Interviewer: How does an antibody grip a surface crowded with carboxylates and broken by small nonpolar patches? That is the problem posed by this site on a carrier domain-containing protein from the Rhizobium/Agrobacterium group.

The target sequence: MQSVNDRVIVVIGDTFGLASDDISLEDTADDIDGWDSLNHVTLMLRLSREFGIHIQPTETEGLANVGALVEFIQSKIA

The starting antibody Fv: VH: QVQLVQSGAEVKKPGSSVKVSCKASGGSLNNYRTSWVRQAPGQGLEWMGGILLRFDKINYAQKFQGRVTITADESSAYMELSSLRSEDTAVYYCATSEFETGGGASEYWGQGTLVTVSS VL: DIQMTQSPSTLSASVGDRVTITCRASQNIRKKLAWYQQKPGKAPNLLIYKASNLETGVPSRFSGSGSGTEFTLTISSLQPDDLATYYCQQLSGLSTFGQGTKVEVK

Predicted complex (target, then binder):
Amino acid sequence: MQSVNDRVIVVIGDTFGLASDDISLEDTADDIDGWDSLNHVTLMLRLSREFGIHIQPTETEGLANVGALVEFIQSKIA
Amino acid sequence: QVQLVQSGAEVKKPGSSVKVSCKASGGSLNNYRTSWVRQAPGQGLEWMGGILLRFDKINYAQKFQGRVTITADESSAYMELSSLRSEDTAVYYCATSEFETGGGASEYWGQGTLVTVSS
Amino acid sequence: DIQMTQSPSTLSASVGDRVTITCRASQNIRKKLAWYQQKPGKAPNLLIYKASNLETGVPSRFSGSGSGTEFTLTISSLQPDDLATYYCQQLSGLSTFGQGTKVEVK
Repeated sequence: MQSVNDRVIVVIGDTFGLASDDISLEDTADDIDGWDSLNHVTLMLRLSREFGIHIQPTETEGLANVGALVEFIQSKIA
Repeated sequence: QVQLVQSGAEVKKPGSSVKVSCKASGGSLNNYRTSWVRQAPGQGLEWMGGILLRFDKINYAQKFQGRVTITADESSAYMELSSLRSEDTAVYYCATSEFETGGGASEYWGQGTLVTVSS
Repeated sequence: DIQMTQSPSTLSASVGDRVTITCRASQNIRKKLAWYQQKPGKAPNLLIYKASNLETGVPSRFSGSGSGTEFTLTISSLQPDDLATYYCQQLSGLSTFGQGTKVEVK
């Protein structure tokens, strides 16, 4: 099974048209083209589906980077 | 911010292994990407690999895959290079990037460890 | 692997000159590039991260620009303290450095 890290990165890549190798845990939303408020909502819906959880987009708007998002999801599924 | 102090210089025979340590103070390595970079005499910088301790994520440069092992805990990082050859003679650096701000770029560097491989 | 080609290899300049160093990536790395300065016998120092962001404590005469495959480090007015070797580093895939640019006094 893929790690939570790898699964989040795949969903981000699918959402923004990036290869997984081009996404790092240190990336911020500003580092990823197209990561605006509309697409943030889309990403949260896709992550909710991927992990079988419910994520309100407002819960994740202040997170520093992709790694912080991974940690948020880990806390939700624990 | 974090300060990095490396183990002392080593002289090794071809075919042996070396393990270089990097002790962090002023911060936990759990909050950094730690990279290993080497520089042969008169040559440029060469990235060997790195570890994101917080996420148990380790990457190695293809050139060193199978010969290099990188490990860390919150206070120290280690790099072991096996099957040493004379071409491995270099200064070995550990370097850290703040996870939340640096984008992987290395803000802090150890003083370097000279490893000499000779018969 | 992503190849980083740095030019020139050596650059002679006078104090006060505008200095430009270029790195080219073999593929699109967006803005995932850092610049370092290294003086003999010392570890490298970070100058620029994410192509254009100045590291804390670095003089404002240093600037970085570029995205995609072409990147430039500029020193607007060369000072004696800036005589060093400069390296770019890509951080998009498995990291690689450029070959270095030595800046010397003319």

Designer: Numbering is sequential along each chain, with H: marking the heavy chain, L: the light chain and no prefix the target. Every structure and every effect on binding here is computed rather than measured.

At the start, L:R30, L:K32 and L:K50 face an acidic loop carrying D22, D27 and D31. H:R33 pairs with E26, and H:R54 with E71. H:L52, H:F55 and H:F99 gather around L25, with the phenylalanines reaching toward the helix that carries G67. This design is the current lead until another beats it.

Interviewer: Up, down or flat: predicted binding after H:E100→I?

Designer: Flat, so the current lead stays. The glutamate in CDR-H3 rests against A64, and isoleucine does the same. That small contact seems indifferent to whether the side chain is charged or nonpolar.

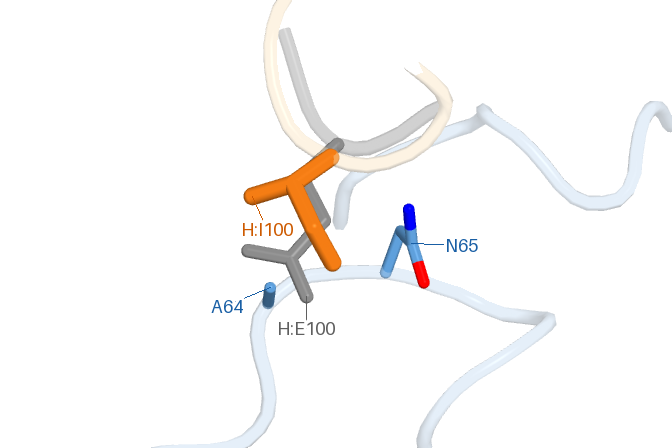
H:E100→I beside A64 and N65, with the old side chain gray, the new one orange and target residues blue. These views use one predicted model apiece and draw its polar contacts as dashes; a bond that most other predictions lack is treated as absent in the text.

Interviewer: Characterise the predicted outcome of H:F99→P.

Designer: Greatly impaired binding. H:F99 lies against L25, E26, N65 and G67, and its backbone hydrogen-bonds to N65. With proline, no reliable complex emerges. Proline removes the aromatic surface, lacks an amide hydrogen and constrains the loop, and any of these could matter.

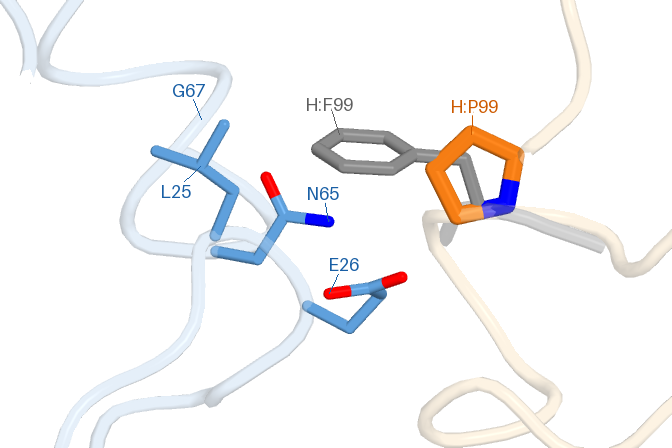
H:F99→P with target residues L25, E26, N65 and G67.

Interviewer: True or false: H:L52→S + L:S92→D is predicted to strengthen binding.

Designer: False; modelled binding gets much weaker, and the antibody's placement becomes uncertain. Serine would cover less of L25 than H:L52 does. L:S92 only grazes D21 and D22, but aspartate there would bring like charges together. Both are plausible costs, and I cannot separate them.

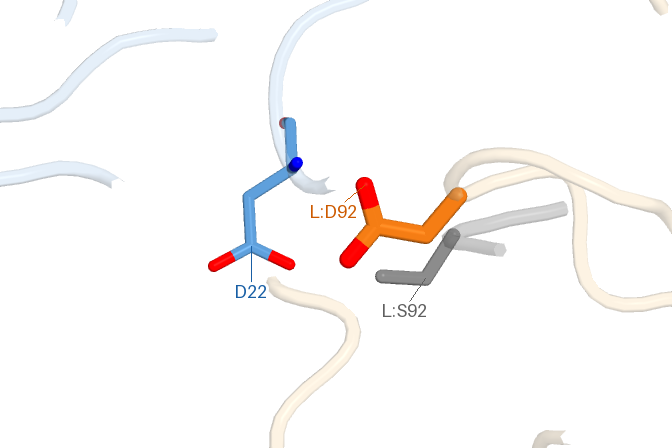
L:S92→D with target residue D22.

Interviewer: Imagine the current lead with only L:K32→N + L:K50→R changed. How would its predicted affinity compare?

Designer: Far lower, with no dependable binding pose. L:K32 bonds to the D22 backbone and forms a salt bridge with D27, while L:K50 pairs with D31. Arginine keeps its position positive, whereas asparagine is short and neutral. I suspect the lost charge, though arginine's bulk could also interfere.

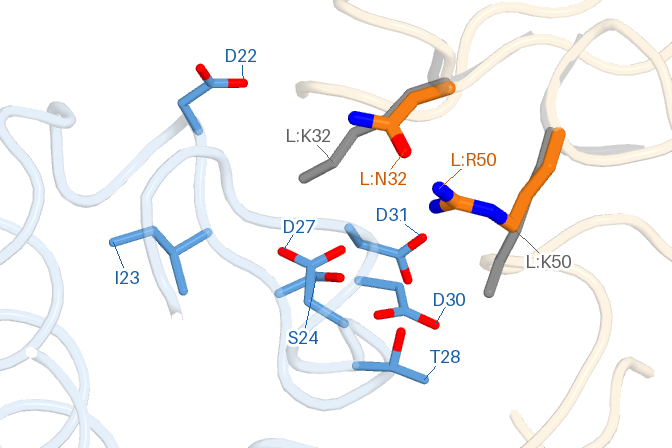
L:K32→N + L:K50→R laid onto the earlier pose, with D22, S24, D27, D30 and D31 among the target residues.

Interviewer: With H:G104→K + L:G93→N, would you expect a stronger or weaker binder?

Designer: Stronger in the prediction, and this becomes the current lead. Glycine at H:104 hardly reaches E26, while lysine lies against it and hydrogen-bonds to S24. L:N93 only brushes D21, as the glycine does, and H:E100 loses its packing with A64. The new contacts point toward the lysine, but the gain belongs to the pair.

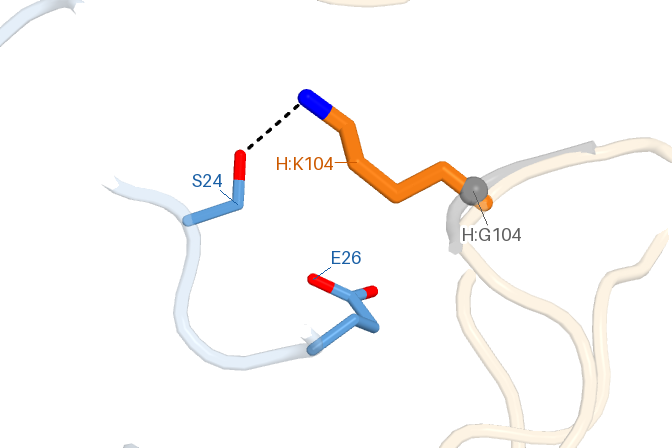
H:G104→K with target residues S24 and E26.

Interviewer: Does predicted binding go up, down or stay flat after H:R54→I + L:R30→W?

Designer: Down sharply, with no trustworthy pose. In the current lead, H:R54 pairs with E71, and L:R30 pairs with D27 while bonding to the backbones of D22 and D31. Neither nonpolar replacement can form a salt bridge, so the design probably loses attachments in both chains.

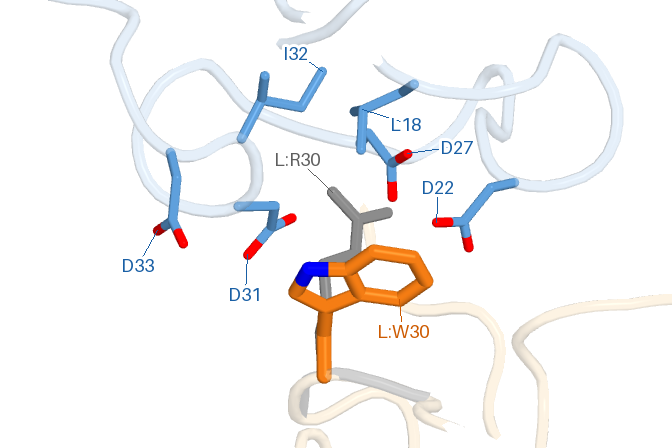
L:R30→W laid onto the earlier pose, with target residues L18, D22, D27, D31, I32 and D33.

Interviewer: How would you characterise the modelled outcome of L:R30→Y?

Designer: Severely impaired binding, again without a settled pose. This time the loss traces to one position in CDR-L1. Arginine's guanidinium can donate hydrogen bonds in several directions while balancing the charge of D27. Tyrosine's neutral hydroxyl is apparently no substitute.

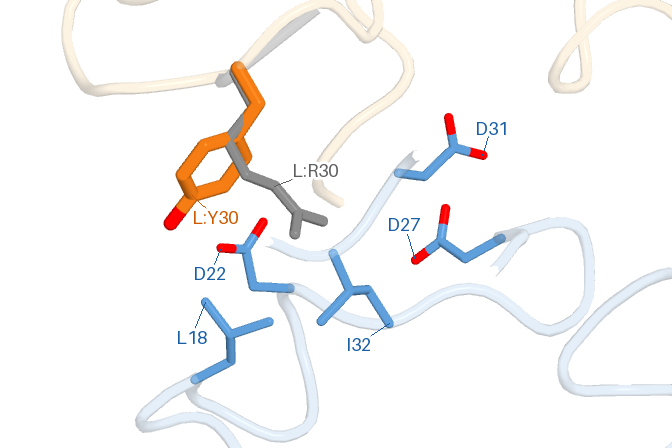
L:R30→Y laid onto the earlier pose, with target residues L18, D22, D27, D31 and I32.

Interviewer: True or false: H:G103→H + L:R30→Q improves predicted binding.

Designer: False; it is predicted to get far weaker. Histidine at H:103 merely skims E26, like the glycine. Glutamine gives up the arginine's salt bridge and backbone bonds, keeping only a faint contact with D31, and L:K32 loses its bond to D22. Given the tyrosine result, I suspect L:30, though histidine may contribute.

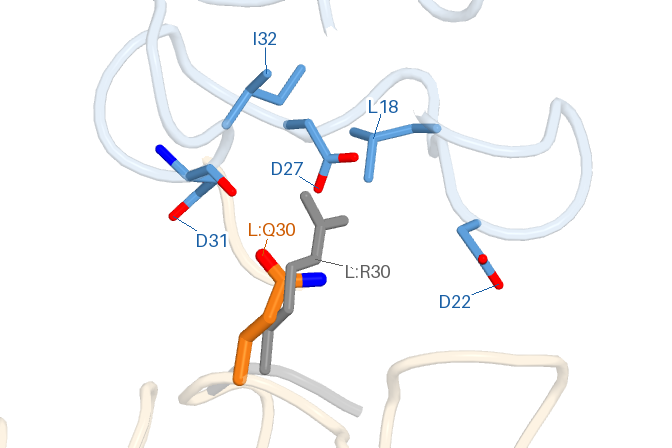
L:R30→Q with target residues L18, D22, D27, D31 and I32.

Interviewer: Suppose a design differs from the current lead only by H:K57→S. How does its expected affinity compare?

Designer: Comparable in the prediction, so the substitution is not kept. This CDR-H2 lysine makes only glancing contact with N5, D6 and L25. Serine still brushes L25, and the H:F55 backbone gains a hydrogen bond to N5. A positive charge that forms no salt bridge seems dispensable here.

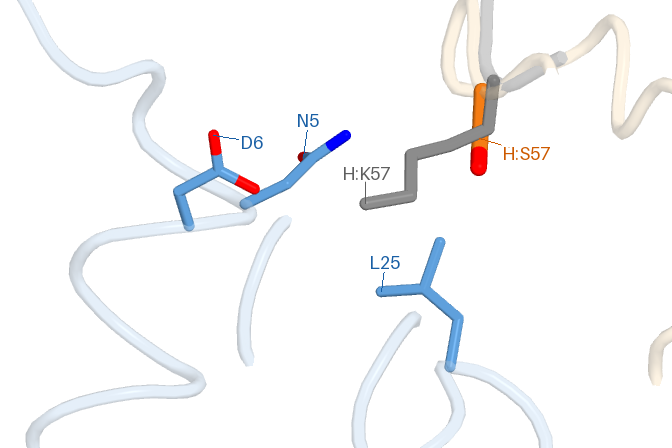
H:K57→S with target residues N5, D6 and L25.

Interviewer: Would you call H:R33→T + H:F55→Y a stronger or weaker binder in the model?

Designer: Much weaker, as modelled. Threonine hydrogen-bonds to E26, but the arginine's salt bridge is gone. Tyrosine keeps the packing with L25, G67 and E71, loses V70, and adds hydrogen bonds to E71 and the G67 backbone. Those additions evidently don't offset the costs, whichever substitution is chiefly responsible.

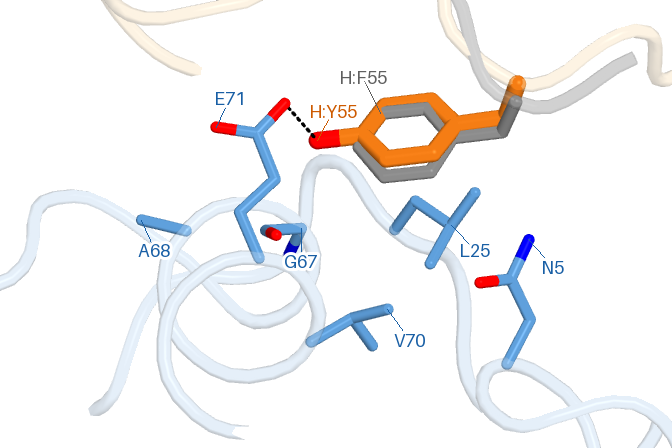
H:F55→Y with target residues N5, L25, G67, A68, V70 and E71.

Interviewer: Up, down or flat for predicted binding with H:L52→F + L:N93→A?

Designer: Down, by a lot. Phenylalanine keeps L25 and reaches E26, alanine settles against D21 with a backbone-to-backbone hydrogen bond, and the H:F55 backbone bonds to N5. However, H:K104 loses both S24 and E26. The larger ring may crowd it out, but that is a guess, and the contacts don't clearly explain so large a drop.

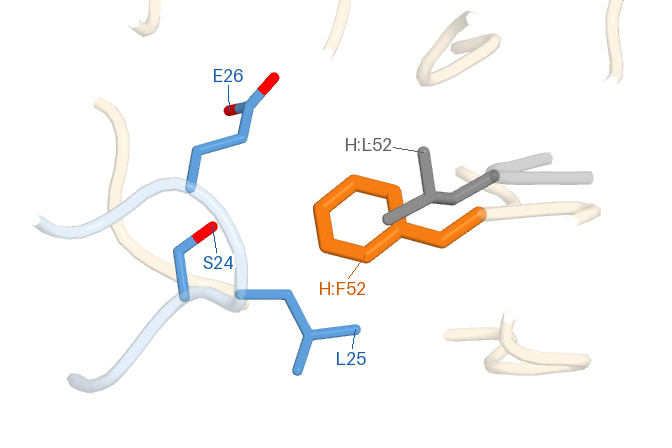
H:L52→F with target residues S24, L25 and E26.

Interviewer: Characterise what L:S92→G does to predicted binding.

Designer: Improved binding is predicted, making this the current lead. The serine in CDR-L3 only grazes D21, D22 and S24, and glycine makes no lasting contact. Next door, however, L:N93 now hydrogen-bonds to S24 and to the backbones of D21 and I23. Removing the side chain probably gives the loop the room or flexibility to position that asparagine.

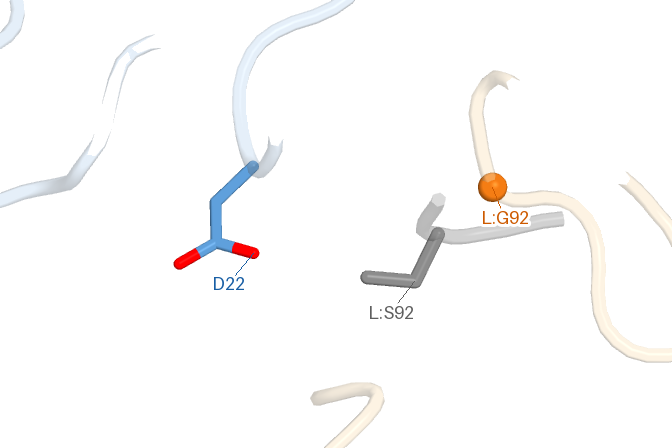
L:S92→G with target residue D22.

Interviewer: True or false: H:E98→D + H:K104→L strengthens binding in the model.

Designer: True, modelled binding improves, and both substitutions enter the current lead. Neither acid at H:98 holds a contact with the target. Leucine still lies against E26 but drops the lysine's bond to S24. L:K32 now bonds to S24 instead of the D22 backbone, L:N93 loses its D21 bond but packs against S24, and L:R30 reaches L18. So H:104 doesn't appear to need a charge, though neither substitution can claim the gain alone.

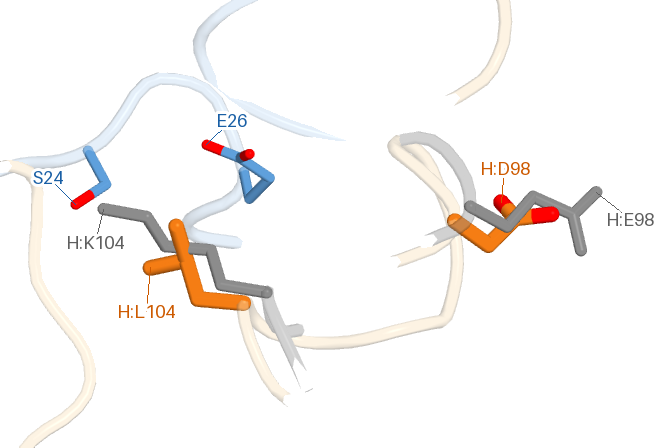
H:E98→D + H:K104→L with target residues S24 and E26.

Interviewer: Picture the current lead carrying H:E100→G + L:L94→V. How would its predicted affinity compare?

Designer: Roughly unchanged, so neither is kept. H:E100 now only skims A64 and N65, and glycine still brushes N65. Neither side chain at L:94 engages the target steadily. H:R54 gains packing with E71 and H:L104 with S24, without evident benefit. As with isoleucine earlier, H:100 looks tolerant.

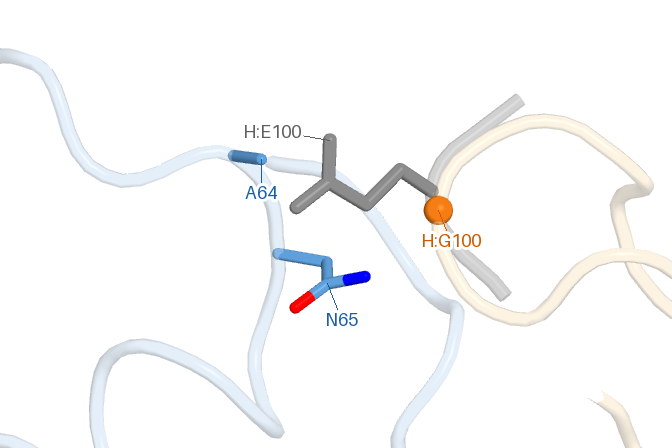
H:E100→G with target residues A64 and N65.

Interviewer: Is H:R33→A + L:N93→H predicted to give a stronger or weaker binder?

Designer: A far weaker one, by prediction. Alanine abandons the E26 salt bridge. Histidine rests against D21, giving up the asparagine's bonds to I23 and S24. H:F55 also loses V70, and L:R30 loses L18. Both designs that replace H:R33 fare poorly, but each carries a second substitution that could share the blame.

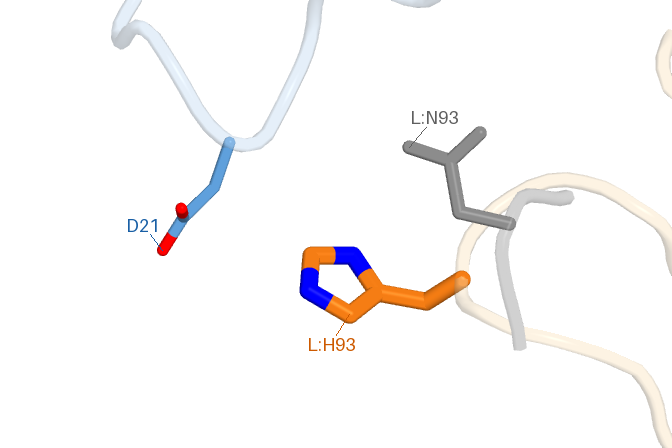
L:N93→H with target residue D21, the old binder laid onto the new pose.

Interviewer: Up, down or flat: computed binding after L:K32→R + L:G92→N?

Designer: Down steeply. Arginine keeps the D27 salt bridge but bonds to the D22 backbone instead of S24. Asparagine at L:92 gains a hydrogen bond to D22, while L:N93 loses its hold on I23 and S24. That fits the idea that a side chain at L:92 hinders its neighbor, although the bulkier arginine could also be responsible.

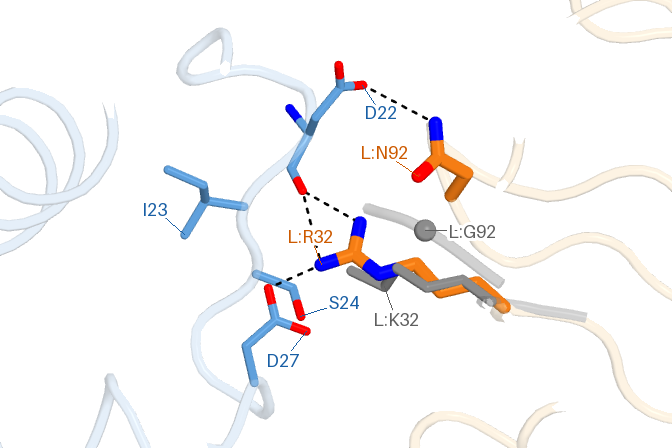
L:K32→R + L:G92→N with target residues D22, I23, S24 and D27.

Interviewer: How would you describe the predicted outcome of H:D98→P + L:R30→N?

Designer: Impaired binding, though the predicted drop is more moderate. H:98 still has no steady target contact. Asparagine at L:30 just brushes D31 and D33, losing L18, the backbone bonds and the D27 salt bridge. L:K32 loses S24, while L:N93 regains the D21 backbone. The missing arginine is the likelier cause, but proline could also reshape CDR-H3.

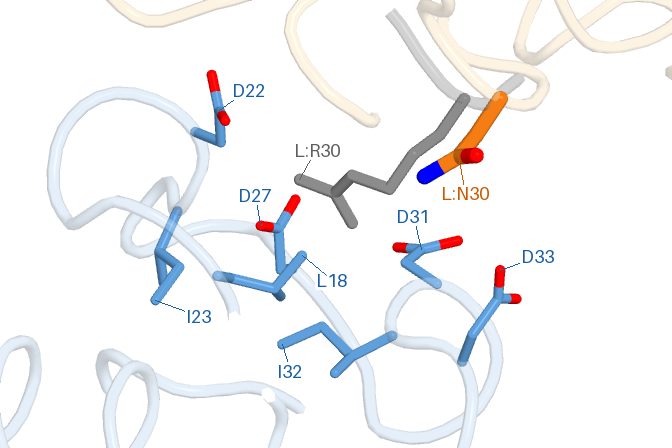
L:R30→N with target residues L18, D22, I23, D27, D31, I32 and D33.

Interviewer: Which design comes out best overall?

Designer: The one carrying H:E98→D + H:G104→L + L:S92→G + L:G93→N. It is predicted to bind far better than the start, with a confidently modelled interface.

Its sequence: VH: QVQLVQSGAEVKKPGSSVKVSCKASGGSLNNYRTSWVRQAPGQGLEWMGGILLRFDKINYAQKFQGRVTITADESSAYMELSSLRSEDTAVYYCATSDFETGGLASEYWGQGTLVTVSS VL: DIQMTQSPSTLSASVGDRVTITCRASQNIRKKLAWYQQKPGKAPNLLIYKASNLETGVPSRFSGSGSGTEFTLTISSLQPDDLATYYCQQLGNLSTFGQGTKVEVK

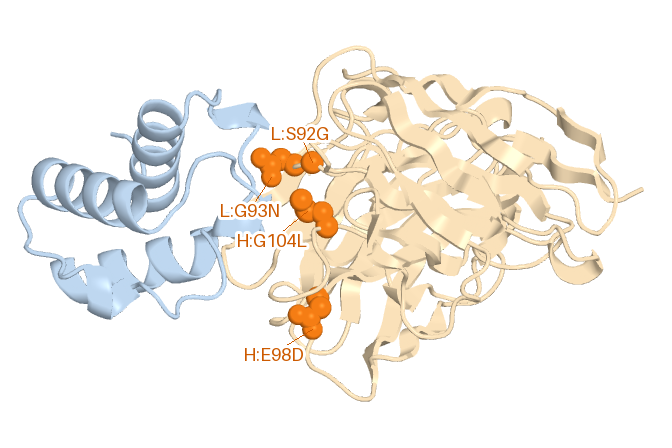
The whole final complex, with the target pale blue, the binder pale orange and side chains that differ from the start as orange spheres.

Interviewer: What does this target want from a binder?

Designer: The predictions favor positive side chains that meet specific carboxylates. L:R30 has the firmest support, since it pairs with D27, bonds to the loop's backbone and is missing only from designs that fare worse. They also favor keeping L:K32 at D27, L:K50 at D31, H:R33 at E26 and H:R54 at E71, though those change only in pairs.

Around L25 they favor nonpolar packing from H:L52, H:F55 and especially H:F99, with H:L104 against E26. In CDR-L3, glycine at L:92 suits an asparagine at L:93 that bonds to I23 and S24. H:57 and H:100 appear to have latitude.

The predictions argue against proline at H:99, a side chain at L:92, and trading salt bridges for neutral groups, even ones that can hydrogen-bond.